Mutations in a minibinder against the damage-inducible protein DinB

The target is the damage-inducible protein DinB from a Chloroflexota bacterium.

Target sequence: MDKAALQDLFAYTGWAWDQIRARIPDETTLRTAAPGSGWPALRNCLAHIVLAYDRWVPAIVDLKSRPMPGLAPDDFQTWLQVDAHRRRTRDPLQSHLEAWSDDELRKPHEVDVDGEQIQYSRGELVTHLLLHERGHHGDVTTLFWQLGFDPETVLEYRFHLGRQPRG

Starting binder sequence: PDPVDALEFFFEVNEANDIPDFDRPRFRAKLQAALDQARAEAENGDDSPENRDLRERLQRLLDRV

All structures and binding outcomes described here are predictions, with no experimental measurements behind them.

1. The first variant changes binder Asp21 to Asn and Lys30 to Ser. Asp21 forms a salt bridge with target Arg31, while Lys30 engages target Asp75 and the Gly70 backbone. The variant is predicted to bind more weakly than the parent sequence, meaning the best design so far. It cannot be placed reliably, possibly because both charge pairs are removed.

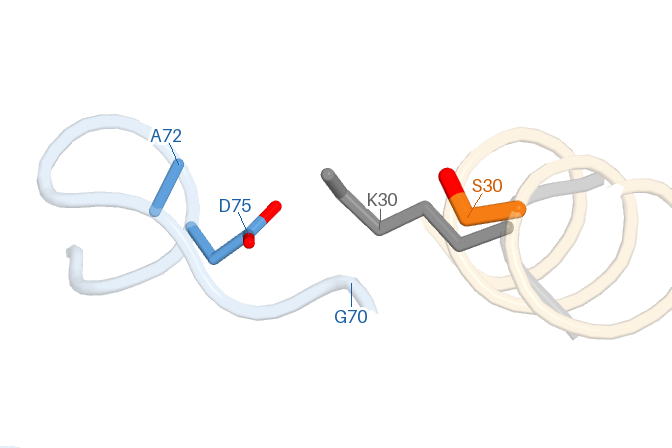
Lys30 to Ser on the parent pose, with the old side chain gray, the new one orange and target Gly70, Ala72 and Asp75 blue. Only one of the repeated predictions is pictured each time, with dashes for its possible hydrogen bonds; only those that persist from model to model count as bonds in the text.

2. Phe9 to Tyr alters a ring resting against target Ala84, His85 and Arg88, and Asp21 to Glu lengthens the partner of target Arg31. Together they are predicted to weaken binding greatly. No dependable pose emerges, but the ring's site may not accommodate a hydroxyl.

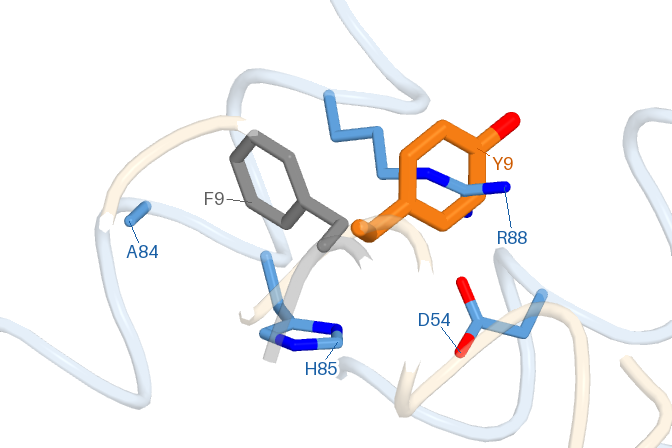
Phe9 to Tyr on the parent pose, with target Asp54, Ala84, His85 and Arg88.

3. Phe9 to Lys and Phe10 to Trp replace neighboring rings that both touch target His85, with Phe10 also reaching Leu71 and Phe76. Computationally, this binder compares very unfavorably with the parent sequence. Its placement is uncertain; lysine may be repelled by target Arg88, and tryptophan may be too bulky.

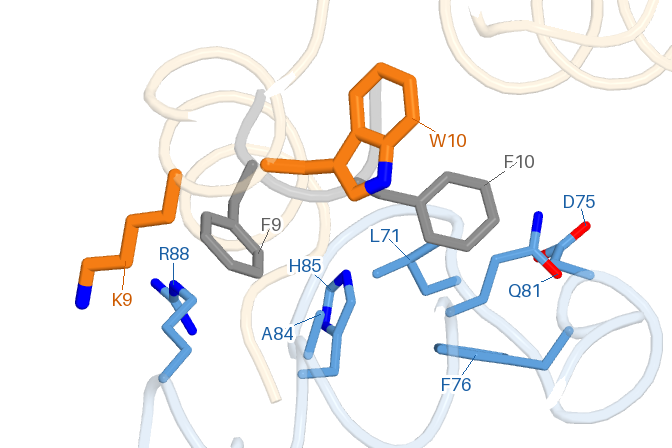
Phe9 to Lys and Phe10 to Trp on the parent pose, with target Leu71, Phe76, His85 and Arg88.

4. Ala6 to Ser accompanies Phe10 to Tyr in helix 1. Ala6 only grazes target Asp54, whereas Phe10 sits among target Leu71, Asp75, Phe76, Gln81 and His85. The modelled interface is likely better than the parent's, and both mutations are carried forward. Ser6 hydrogen-bonds to target Asp54 and Arg66, and Tyr10 to the Asp75 backbone while retaining part of the ring packing. Either hydroxyl could help by satisfying nearby polar groups.

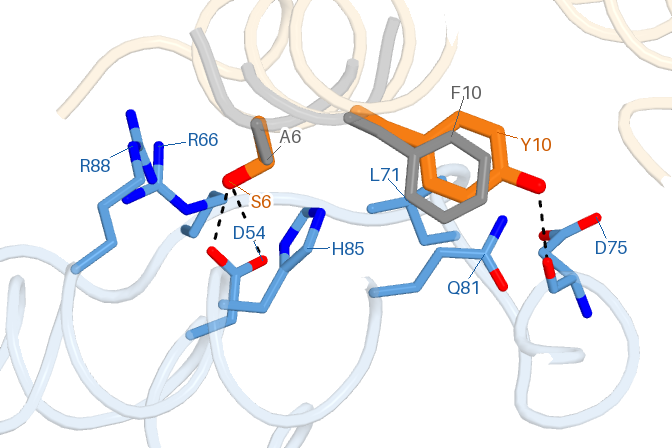
Ala6 to Ser and Phe10 to Tyr, with target Asp54, Arg66, Leu71, Asp75 and His85.

5. Pro1 to Met changes the terminal residue lying against target Pro58 and Lys64, and Ala33 to Glu changes a helix 2 position without a stable partner. With both introduced, predicted binding declines sharply. No reliable pose explains this, although the rigid proline may help seat the terminus.

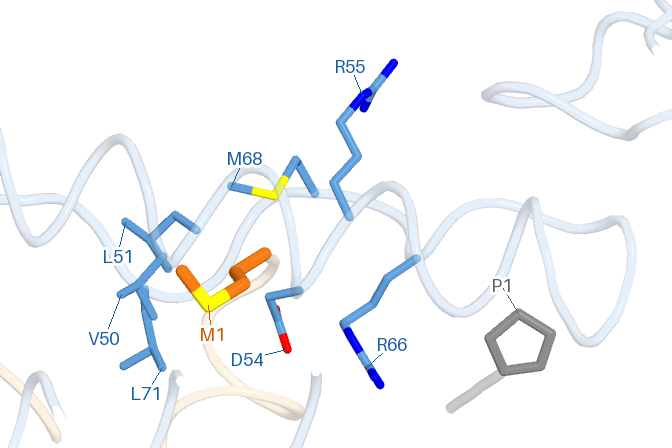
Pro1 to Met on the parent pose, with target Asp54, Arg55, Arg66 and Met68.

6. Tyr10 to Arg removes the ring contacting target Leu71, Asp75 and His85, while Ile19 to Tyr enlarges a loop residue that brushes target Thr78 and Gln81. The variant is expected to bind far more weakly than the parent sequence. Its position is unresolved, but flexible, charged arginine plausibly substitutes poorly for aromatic packing.

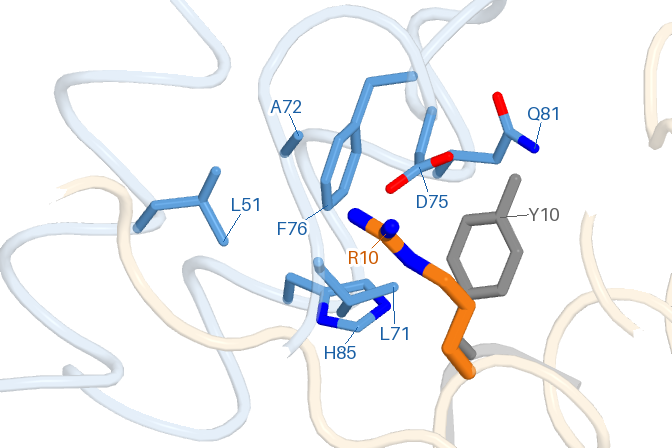
Tyr10 to Arg on the parent pose, with target Leu71, Asp75 and His85.

7. Asp5 to Glu is paired with Ser6 to Asp. Asp5 forms salt bridges with target Arg66 and Arg88, and Ser6 hydrogen-bonds to target Asp54 and Arg66. The calculations predict much weaker binding. Glu5 keeps only Arg88, and Asp6 pairs with both arginines but lies close to target Asp54. Repulsion between these carboxylates may outweigh the new salt bridges.

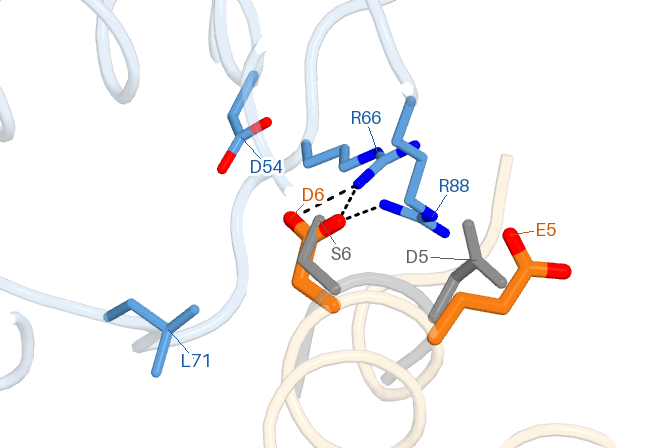
Asp5 to Glu and Ser6 to Asp, with target Asp54, Arg66, Leu71 and Arg88.

8. Asn17 to Ala trims a side chain touching target Leu80, and Asp21 to Glu extends the loop residue beside target Arg31 and Gln77. In the model, this binder fares far worse than the parent sequence. It has no trustworthy pose, so lost packing and a misplaced charge both remain possible causes.

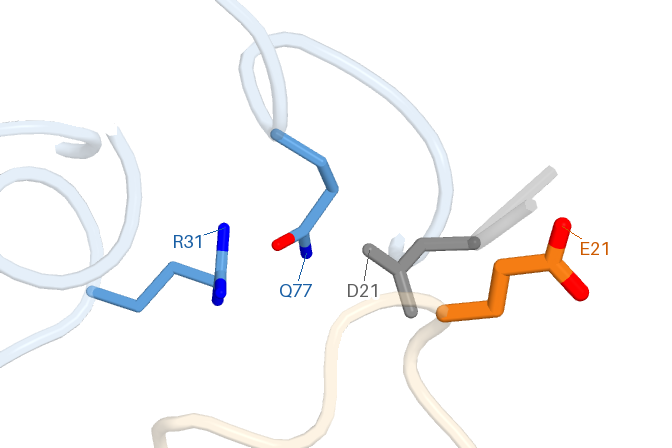
Asp21 to Glu, with target Arg31 and Gln77.

9. Asn14 to His replaces a hydrogen-bond partner of target Gln81, and Gln37 to Phe replaces a helix 2 residue that scarcely reaches target Pro69. The predicted interface is much better than the parent's, and both mutations are kept. His14 makes no lasting contact, but Phe37 lies across target Pro67, Met68 and Pro69, and binder Pro3 and Ala34 now meet Met68. Covering this nonpolar loop probably drives the gain, although neither mutation is tested alone.

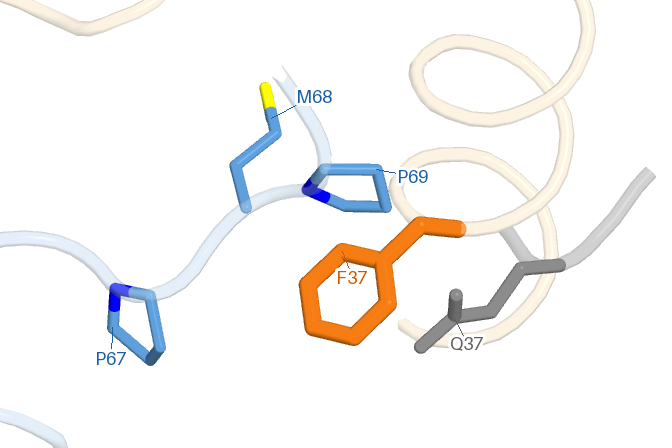
Gln37 to Phe, with target Pro67, Met68 and Pro69.

10. Phe9 to His alters the ring against target Ala84, His85 and Arg88, and Asn17 to Ala shortens the neighbor of target Leu80. When these enter the parent sequence, computed binding falls steeply. The complex is poorly defined; both mutations may reduce packing along helix 1.

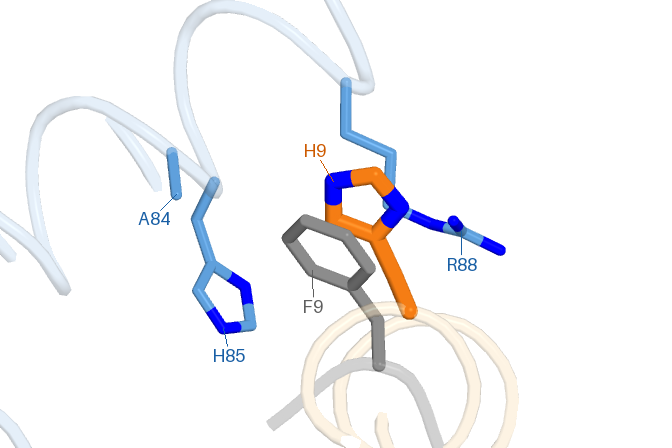
Phe9 to His on the parent pose, with target Ala84, His85 and Arg88.

11. Asp5 to Glu changes a residue now only skimming target Arg88, and Phe37 to Leu removes the ring covering target Pro67, Met68 and Pro69. Relative to the parent sequence, predicted binding is weaker. Glu5 gains a salt bridge with target Arg66, but Leu37 makes no persistent contact, and binder Pro3 and Ala34 lose target Met68. Leucine appears to lack the necessary reach and flat surface.

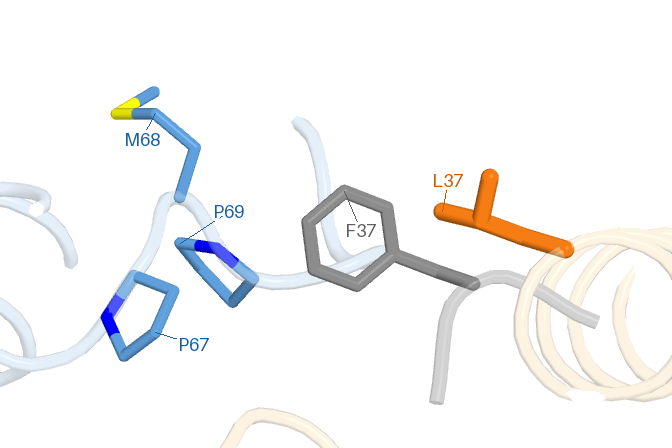
Phe37 to Leu, with target Pro67, Met68 and Pro69.

12. Phe37 to Leu removes the same ring, now alongside Glu50 to Arg at a helix 3 position marginally touching target Arg66. This pair is predicted to weaken binding substantially. The binder shifts, and neither new side chain holds a target contact, again suggesting that Phe37 helps anchor the complex.

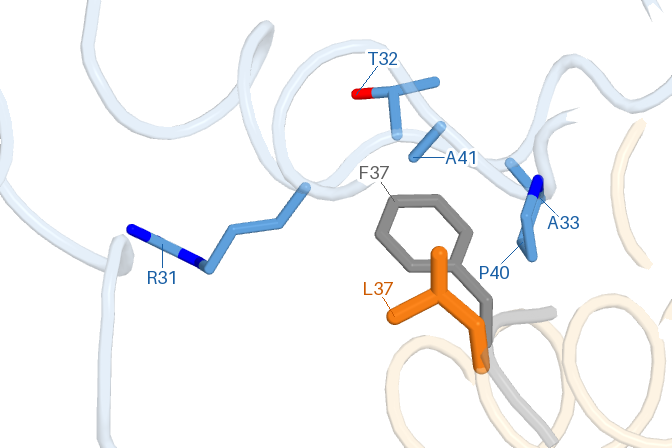
Phe37 to Leu, with the parent binder laid onto the variant's pose and target Arg31, Thr32, Ala33, Pro40 and Ala41 drawn.

13. Asp5 to Glu and Ala38 to Gly alter residues in slight contact with target Arg88 and Met68, respectively. Computationally, the variant binds comparably to the parent sequence, which is retained. Glu5 forms a salt bridge with target Arg88, while target Arg66 exchanges its salt bridge with binder Glu41 for a hydrogen bond with binder Asn51. These changes may roughly cancel.

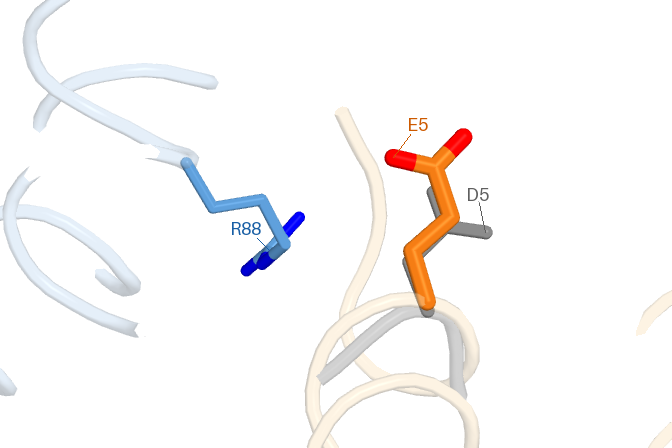
Asp5 to Glu, with target Arg88.

14. Arg26 to Gln neutralizes a salt-bridge partner of target Asp75, and Ala34 to Val enlarges a helix 2 residue against target Met68. The computed interface is likely worse than the parent's. Gln26 finds no consistent partner, and Val34 touches target Pro69 instead. The lost charge pair, the added bulk or both could be responsible.

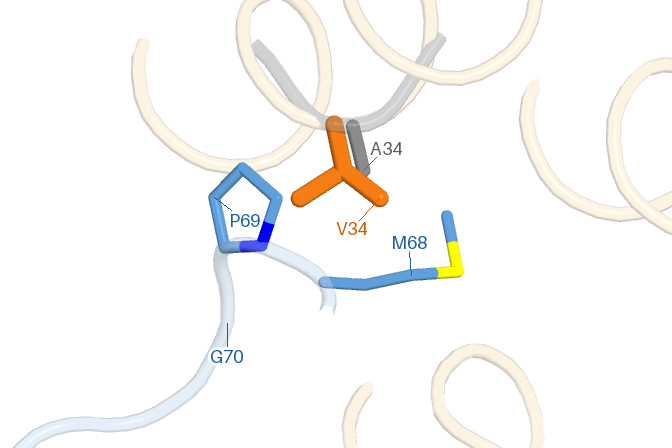
Ala34 to Val, with target Met68, Pro69 and Gly70.

15. Ser6 to Lys and Tyr10 to Trp replace the residues hydrogen-bonded to target Asp54 and the Asp75 backbone, respectively. On their introduction, predicted binding drops markedly. No convincing pose is found. Although lysine complements Asp54 in charge, both larger side chains may crowd their sites.

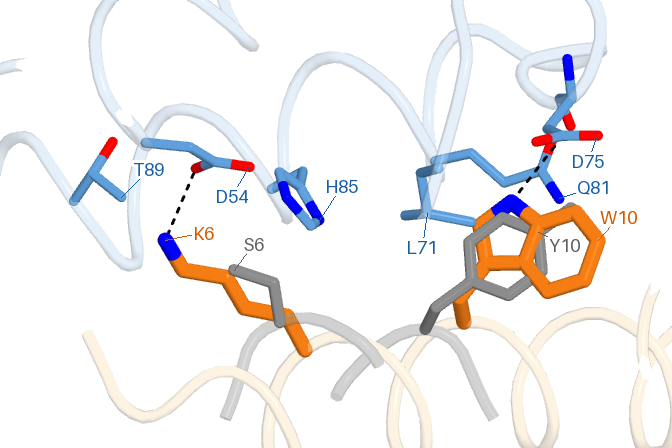
Ser6 to Lys and Tyr10 to Trp, with target Asp54, Leu71, Asp75 and His85.

16. Pro1 to Glu replaces the neighbor of target Pro58, and Phe9 to Tyr modifies the ring beside target Ala84, His85 and Arg88. The variant is modelled as binding far more weakly than the parent sequence. Its orientation is uncertain, but the parallel with variant 2 suggests that a hydroxyl is unwelcome at position 9.

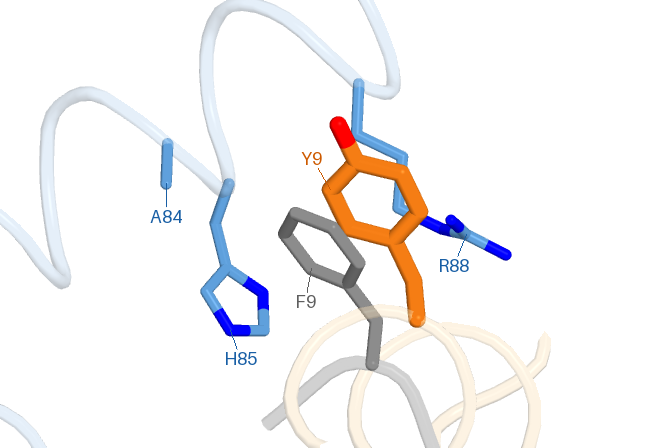
Phe9 to Tyr on the parent pose, with target Ala84, His85 and Arg88.

17. Ala34 to Ile and Leu54 to Tyr enlarge residues resting against target Met68 and Arg66, respectively. A large loss of binding is predicted. Ile34 only brushes the target loop, Tyr54 meets Met68, and binder Phe37 and Glu41 lose target Pro67 and Arg66, respectively. Extra bulk may disturb how helix 2 sits on this loop.

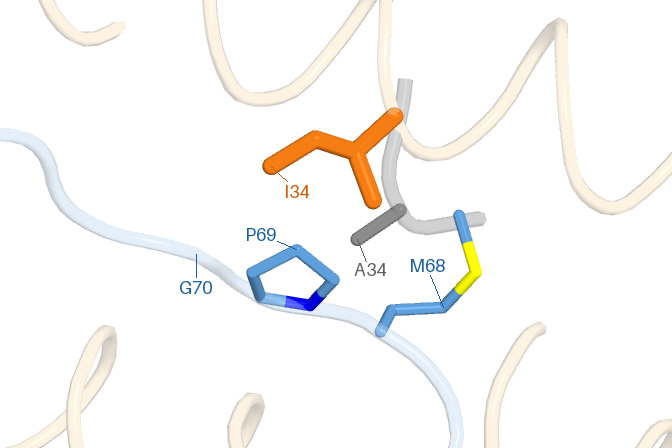
Ala34 to Ile, with target Met68, Pro69 and Gly70.

The best design overall is variant 9, which carries Ala6 to Ser, Phe10 to Tyr, Asn14 to His and Gln37 to Phe. Its interface is modelled with confidence, and it is predicted to bind far better than the starting design.

Final binder sequence: PDPVDSLEFYFEVHEANDIPDFDRPRFRAKLQAALDFARAEAENGDDSPENRDLRERLQRLLDRV

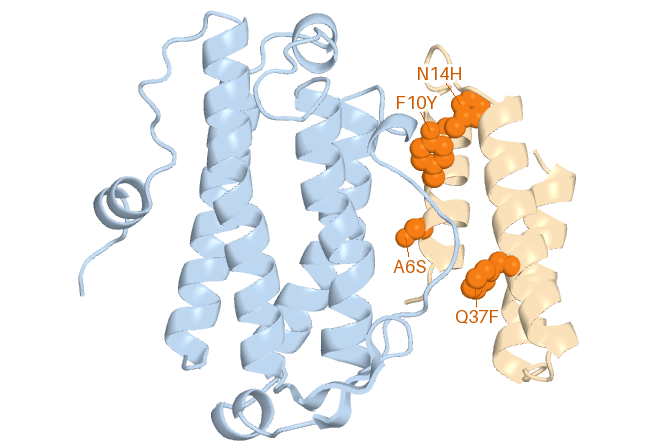
The final complex, with the target pale blue, the binder pale orange and the side chains that differ from the start as orange spheres.

The predictions favor an interface built on aromatic binder residues: Phe9 against target Ala84, His85 and Arg88; Tyr10 against target Leu71 and His85, with a hydrogen bond to the Asp75 backbone; and Phe37 across target Pro67, Met68 and Pro69. Around these, they favor a small hydrogen-bonding residue at binder position 6 facing target Asp54, a small residue at 34 beside target Met68, and positive charges at 26 and 30 for target Asp75. Binder Pro1 and Asn17 add packing against target Pro58 and Leu80, and binder Glu41 and Leu54 engage target Arg66.

Because the mutations come in pairs, preferences at single positions are inferences. With that caution, the predictions disfavor more polar replacements for Phe9, tryptophan or arginine at position 10, either charge at 6, branched bulk at 34 and leucine at 37. New salt bridges near the binder's amino terminus do not appear to compensate for lost aromatic packing or for an acid placed beside target Asp54.